The target is GP46 from Alteromonadales.

Target sequence: MNIQPETVTRDQHGFWTHSQLPYWDEGTTWADATKWFTAQNLALHLDQFEDSAPEELQDAWFEQGECNCSQWQPSCHAHGAFLISIHDTEDGPIAMFAAPITTDKAL

Starting binder sequence: HRRAVLSEARSVEHMRRVKEIHQDVYRNRGGMSKREIRAEASRRILEAAADYGLYRLSPFARPRRRLLQ

Predicted structure:
């Protein structure tokens, strides 16, 4: 039941999805997704291509219509974080990370 | 679940429109900041999504690979 880190193998577009990530439809909310993570004592973290990719990559993607984000290296600095997916959205690619929630205090 | 779920064909068409919107806004950006570019693209995407009864597609829904062709 609890999702674990898995070897990341990005496809020809630079996308990857963890094998245990559930299917979520076009109407899935933040609340829906975060409940799935918090039920496993995990916090969801996002890195957005439009925020963190080098400007040259952003221009290629958005202005030029590039369909390959393989040179984008998303990151998450939360302790124990591991990648869940890299996938396209209406605002460009995002990377989802899961990180353990600390047990003693939520400040 | 009361939210609309797009057919595969409509989902592919919508993502093509989204890509075209981003390219058009970028090409015509003039002196717009990145925040302004994103806001204009978002406005047009909302208009395009209105055809399906949605404001925006969930960022948690992963496009099928055909959506990128």
């Amino acid at each position: 039941m609890n999702i674990q880190p898995e070897t990341v193998t990005r496809d020809q577009h630079g996308f990857w999805t963890h094998s245990q990530l559930p299917y979520w439809d076009e109407g899935t909310t933040w609340a829906d997704a975060t409940k799935w993570f918090t039920a496993q004592n995990l916090a969801l973290h996002l890195d957005q291509f439009e925020d963190s990719a080098p400007e040259e990559l952003q221009d290629a993607w958005f202005e030029q219509g590039e369909c390959n984000c393989s040179q984008w290296q998303p990151s998450c600095h939360a302790h124990g974080a591991f990648l869940i997916s890299i996938h396209d959205t209406e605002d460009g690619p995002i990377a989802m990370f899961a990180a353990p929630i600390t047990t003693d205090k939520a400040l | 679940h009361r939210r609309a779920v797009l057919s595969e064909a409509r989902s592919v068409e919508h993502m093509r429109r989204v890509k075209e919107i981003h390219q058009d806004v970028y090409r015509n950006r003039g002196g717009m900041s990145k925040r302004e570019i994103r806001a204009e693209a978002s406005r047009r995407i909302l208009e395009a999504a209105a055809d399906y009864g949605l404001y925006r597609l969930s960022p948690f829904a992963r496009p099928r690979r055909r959506l990128l062709q």

All structures and binding outcomes here are computational predictions, and none has been measured.

## Design 1: L68E

With L68E, predicted binding was essentially unchanged from the starting design, which was kept. Binder Leu68, near the C-terminus, had rested against target His13 and Phe15, whereas glutamate only grazed Gln12 and His13. That hydrophobic contact apparently contributed little.

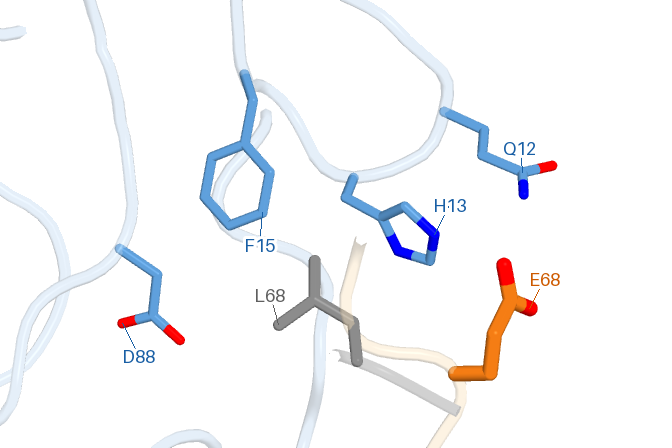
L68E, with the old side chain gray, the new one orange, and target Gln12, His13, Phe15 and Asp88 blue. The close-ups each come from a single predicted structure, whose polar contacts are dashed; the text goes by what most predictions agree on, which may be fewer bonds.

## Design 2: M15V/Q23R

As for M15V/Q23R, the binder was predicted to bind worse, and both substitutions were dropped. In its first helix, Met15 had lain against target Thr89 and Glu90, but the shorter valine found no lasting partner. Arg23 only brushed target residues 62 to 65, where glutamine had sat against Gly65, and binder Val5 lost target Asp25. Either substitution could have been responsible.

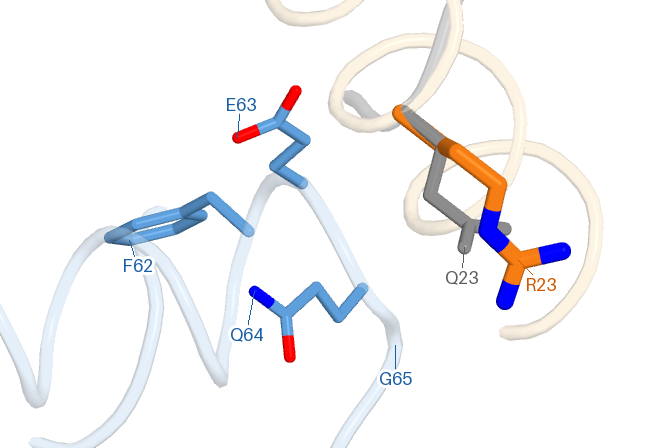
Q23R beside target Phe62, Glu63, Gln64 and Gly65.

## Design 3: F60I

The substitution F60I was computed to be strongly destabilizing for binding and was discarded. Phe60, in the binder's C-terminal loop, had filled a largely hydrophobic pocket formed by target Trp24, Thr28, Thr29, Trp30, Ala33, Leu44 and Met96. The variant could not be placed reliably. A smaller, β-branched side chain probably could not replace the broad aromatic ring.

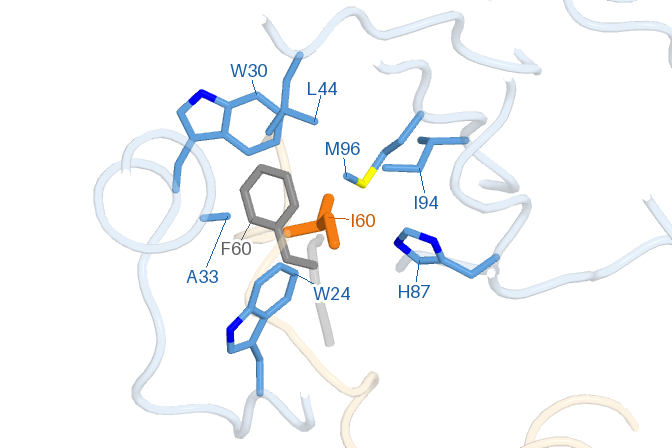
F60I among target residues including Trp24, Trp30, Leu44 and Met96.

## Design 4: V18A/F60L

For V18A/F60L, predicted affinity fell far below that of the starting design, which remained the best so far. Binder Leu60 kept most of the pocket contacts but no longer reached target Leu44, and nearby binder Ser58 lost its backbone hydrogen bond to target Glu26. In the first helix, Ala18 hardly met target Glu90, which valine had leaned on. An underfilled pocket was a plausible cause, though V18A may have shared the blame.

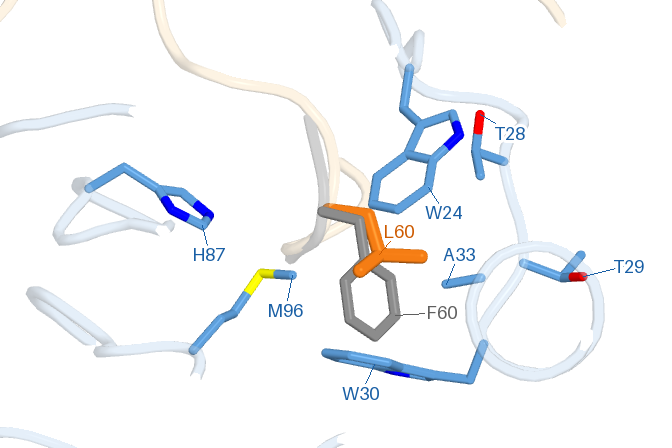
F60L among target residues including Trp24, Trp30, Ala33 and Met96.

## Design 5: Q23M

Carrying Q23M, the binder improved in predicted binding and became the best design so far. Met23, in the first helix, kept the contact with target Gly65 and added a backbone-to-backbone hydrogen bond with target Phe62. The side chain cannot make that bond itself, so methionine may have helped indirectly, by letting the helix settle against the target.

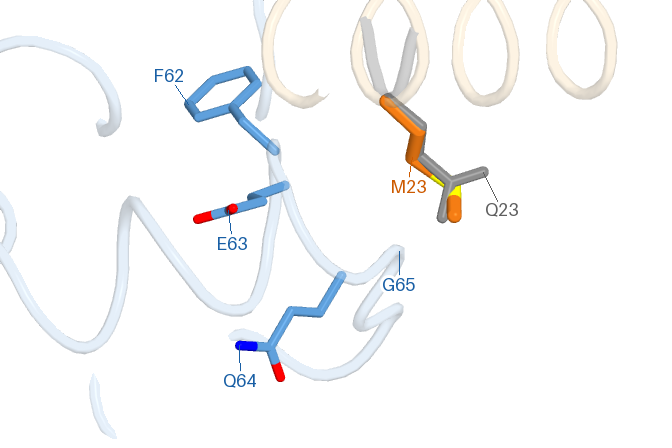
Q23M beside target Phe62, Glu63, Gln64 and Gly65.

## Design 6: H14F/K19R

Under H14F/K19R, expected affinity went down sharply, and the Q23M design stayed in place. In the binder's first helix, His14 had hydrogen-bonded to target Glu90, while Lys19 had touched target Gly65 and bonded to the Glu66 backbone. Phenylalanine cannot replace histidine's bond, and arginine is bulkier than lysine, but this design gave no trustworthy complex and did not separate their effects.

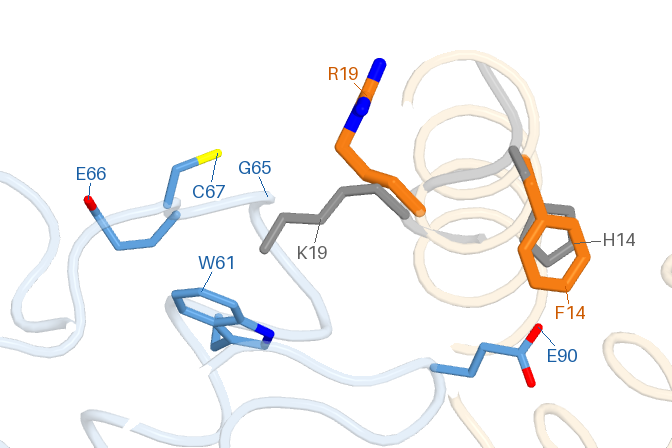
H14F/K19R laid onto the earlier design's pose, with target Trp61, Gly65, Glu66, Cys67 and Glu90.

## Design 7: L6R/R29L

With L6R/R29L, predicted binding was greatly weakened, and neither substitution was kept. Both lay in binder loops: Leu6 had contacted target Glu26, also bonding to it through the backbone, and Arg29 had formed a salt bridge with target Glu63. The new binding mode was uncertain. Losing the bridge, the leucine's packing or both could have caused the decline.

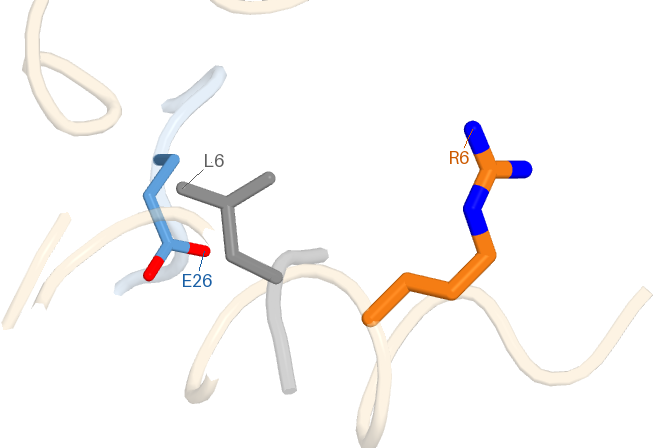
L6R laid onto the earlier design's pose, beside target Glu26.

## Design 8: H14F

As for H14F alone, the binder ended up with far worse predicted binding and was set aside. Again no dependable pose emerged, so this substitution was damaging even without K19R. The likely reason was that phenylalanine removed the hydrogen bond from binder His14 and offered the carboxylate of target Glu90 only a nonpolar ring.

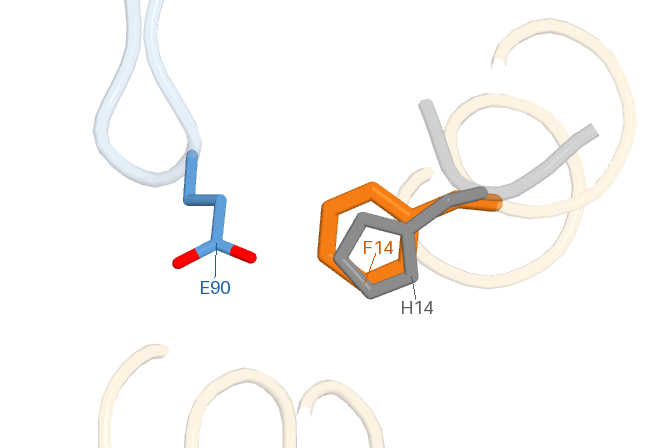
H14F laid onto the earlier design's pose, beside target Glu90.

## Design 9: H14K/F60L

The pair H14K/F60L was modelled as severely destabilizing for binding and was rejected. It altered both the binder histidine that bonded to target Glu90 and the ring in the hydrophobic pocket, leaving no reliable placement. Lysine can in principle pair with glutamate, but F60L had already appeared in a much poorer design, so Lys14 could not be judged separately.

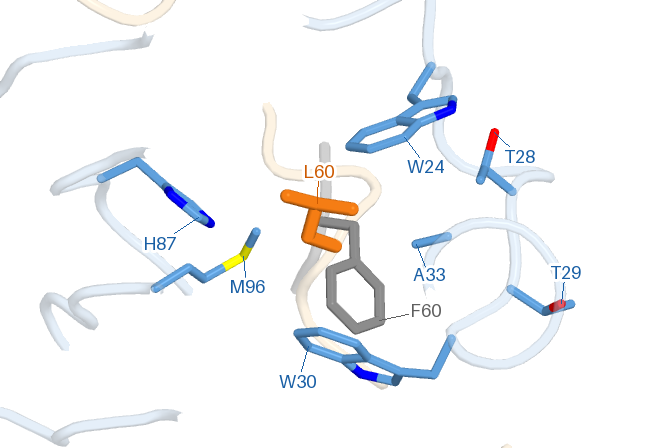
F60L with target residues including Trp24, Trp30, His87 and Met96.

## Design 10: F60E/R62T

For F60E/R62T, computed affinity decreased steeply, and the pair was dropped. Binder Arg62 had hydrogen-bonded to target Thr17 and lain against His87. Now the binder adopted a different pose, in which neither Glu60 nor Thr62 held on to the target. Burying a carboxylate in the hydrophobic pocket would be costly, although losing the arginine may also have mattered.

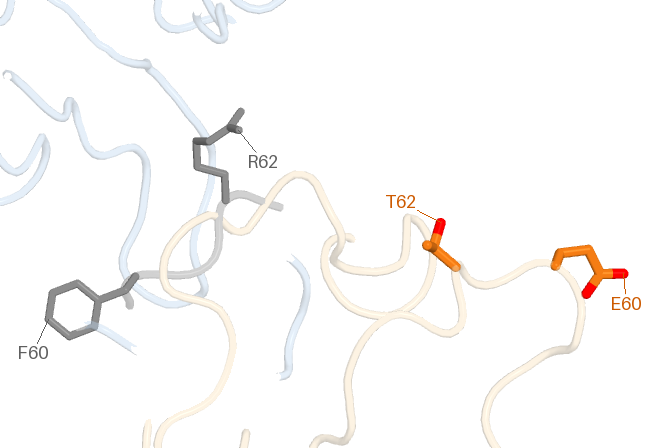
F60E/R62T with the old binder laid onto the new pose, and no target residue near enough to draw.

## Design 11: R38M

Carrying R38M, the binder was badly impaired in predicted binding, so Arg38 stayed. From the second helix, this arginine had formed salt bridges with target Glu50 and Asp51 and hydrogen-bonded to the Glu50 backbone. Neutral methionine lay against target Phe62 instead, and the pose shifted, suggesting that the charge pairing had helped hold the binder in register.

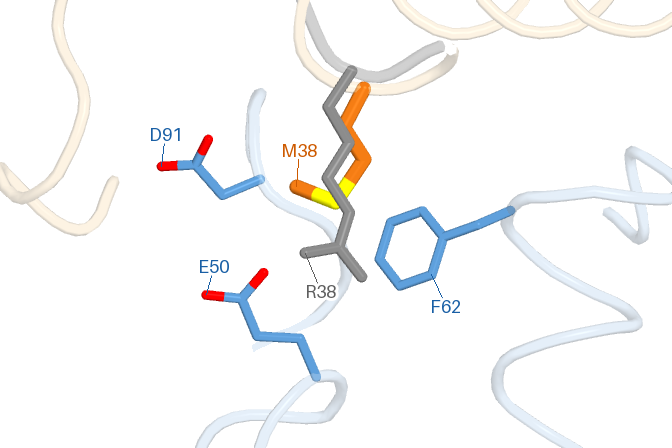
R38M with the old binder laid onto the new pose, near target Glu50, Phe62 and Asp91.

## Design 12: E20A/M23Q

Under E20A/M23Q, predicted affinity held about steady, and the Q23M design remained the best so far. Binder position 20 made no lasting contact as either residue. The restored Gln23 kept the backbone bond to target Phe62 and added one to the Glu63 backbone, while binder Lys19 switched to a salt bridge with target Asp88. The Phe62 bond therefore did not require methionine, whose advantage seemed to depend on context.

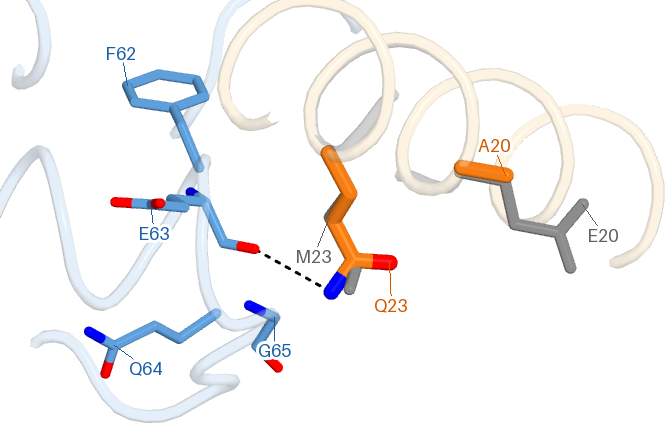
E20A/M23Q with target Phe62, Glu63, Gln64 and Gly65.

## Design 13: H22F/A61R

With H22F/A61R, binding was predicted to weaken drastically, and both were discarded. His22, in the binder's first helix, had touched target Phe62 and hydrogen-bonded to the Glu90 backbone, while loop residue Ala61 had nestled against target Asp25 and Glu26. No convincing complex resulted. Phenylalanine could not make that bond, and arginine may have been too large despite its acidic neighbours, but neither was tested alone.

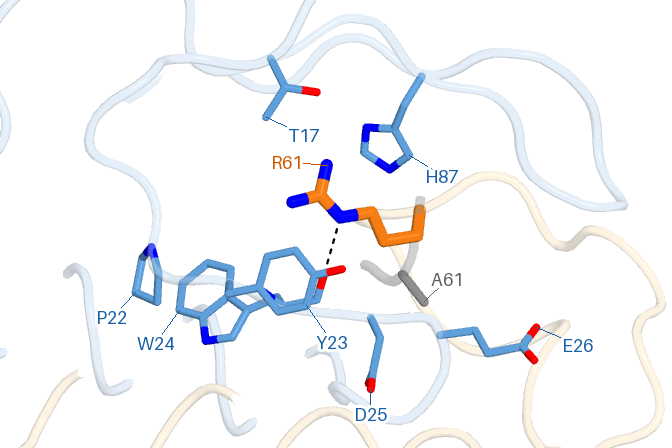
A61R near target residues including Tyr23, Trp24, Asp25 and Glu26.

## Design 14: S11Y/R64K

As for S11Y/R64K, the binder was predicted to bind better and became the best design so far. Position 11, in the first helix, only skimmed target Glu26 before and after. Binder Arg64 had bonded to target Tyr23 and Glu26, whereas Lys64 lay along target Thr17, Ser19, Leu21 and Tyr23, hydrogen-bonding to the backbones of His18, Ser19 and Leu21. Backbone carbonyls are good partners for a cationic side chain. Binder Arg62 also gained a backbone bond with target Trp24, while binder Ser58 lost its own with Glu26. The rearranged loop plausibly helped, though Tyr11 could not be ruled out.

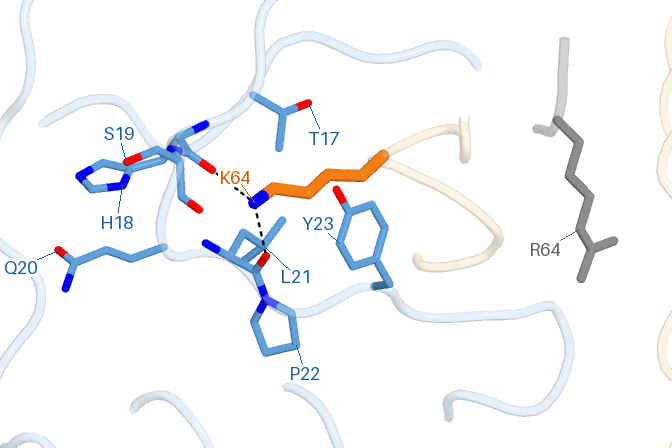
R64K with the old binder laid onto the new pose, beside target Thr17 through Tyr23.

## Design 15: L57K/K64R

The pair L57K/K64R was computed to be stabilizing for binding and was carried forward. Binder Leu57 had contacted target Glu26 and Glu90. Lysine stayed against Glu90 and formed a salt bridge with Asp91, a natural match for this acidic loop, although binder Arg56 lost its bridge to Glu90. The restored Arg64 kept lysine's bonds to the target backbone, so that site seemed to accept either base. This pointed to Lys57 as a source of the gain without proving it.

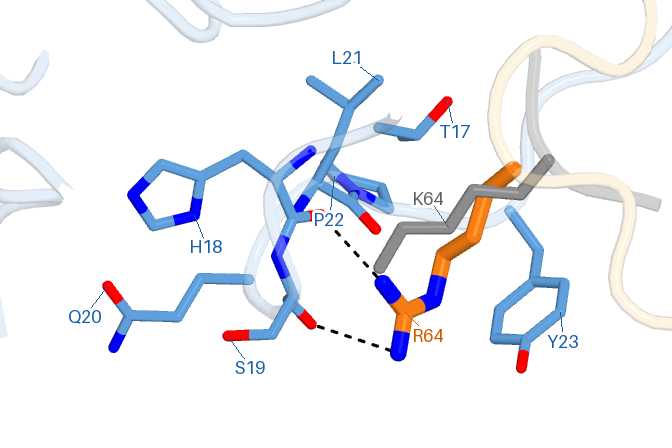
K64R beside target Thr17 through Tyr23.

## Design 16: A4T/R38K

For A4T/R38K, predicted affinity decreased relative to the best design so far, and neither was kept. Binder position 4, in the N-terminal loop, stayed at the fringe of target Glu26. Lys38 preserved the salt bridges to target Glu50 and Asp51 but lost the bond to the Glu50 backbone, and binder Arg62 and Pro63 lost bonds to target Trp24 and Thr17, respectively. Arginine may have offered more than charge, though A4T could also have contributed.

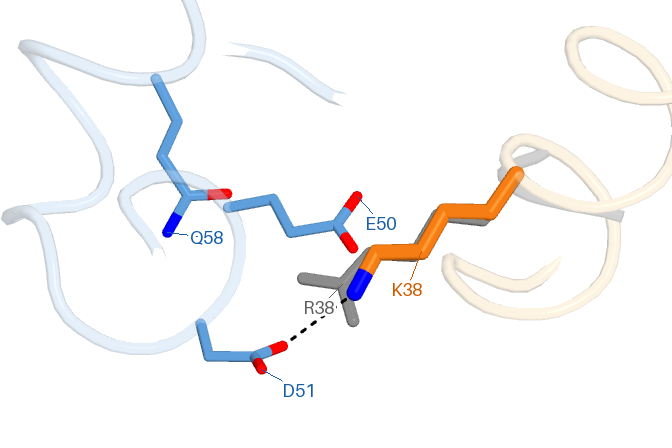
R38K with target Glu50, Asp51 and Gln58.

## What the predictions favored

Design 15 was the best overall, differing from the start by S11Y/Q23M/L57K. It was predicted to bind far better than the starting binder, with a confidently modelled interface.

Final sequence: HRRAVLSEARYVEHMRRVKEIHMDVYRNRGGMSKREIRAEASRRILEAAADYGLYRKSPFARPRRRLLQ

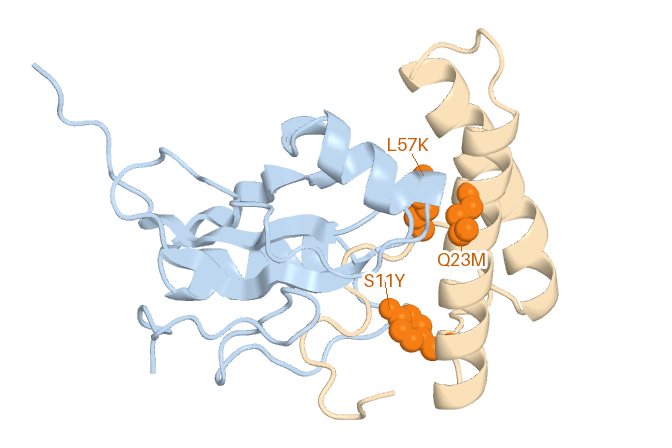
The final complex, with the target pale blue, the binder pale orange and the side chains that differ from the start as orange spheres.

The predictions favored a binder with an aromatic anchor supported by polar and basic side chains. Binder Phe60 filled the target pocket around Trp24, Trp30, Leu44 and Met96, and every design carrying isoleucine, leucine or glutamate there fared far worse. Single substitutions also marked His14, bonded to target Glu90, and Arg38, paired with target Glu50 and Asp51, as positions where nonpolar replacements were best avoided.

Paired substitutions gave more tentative support to Lys57 beside target Asp91, lysine or arginine at 64 against the target's His18 to Leu21 backbone, and retaining His22, Arg29 and a small residue at 61. Methionine at 23 helped in one context, while positions 20 and 68 appeared tolerant. Above all, the predictions favored keeping the pocket filled and leaving the target's acidic residues with their hydrogen-bonding and charged partners.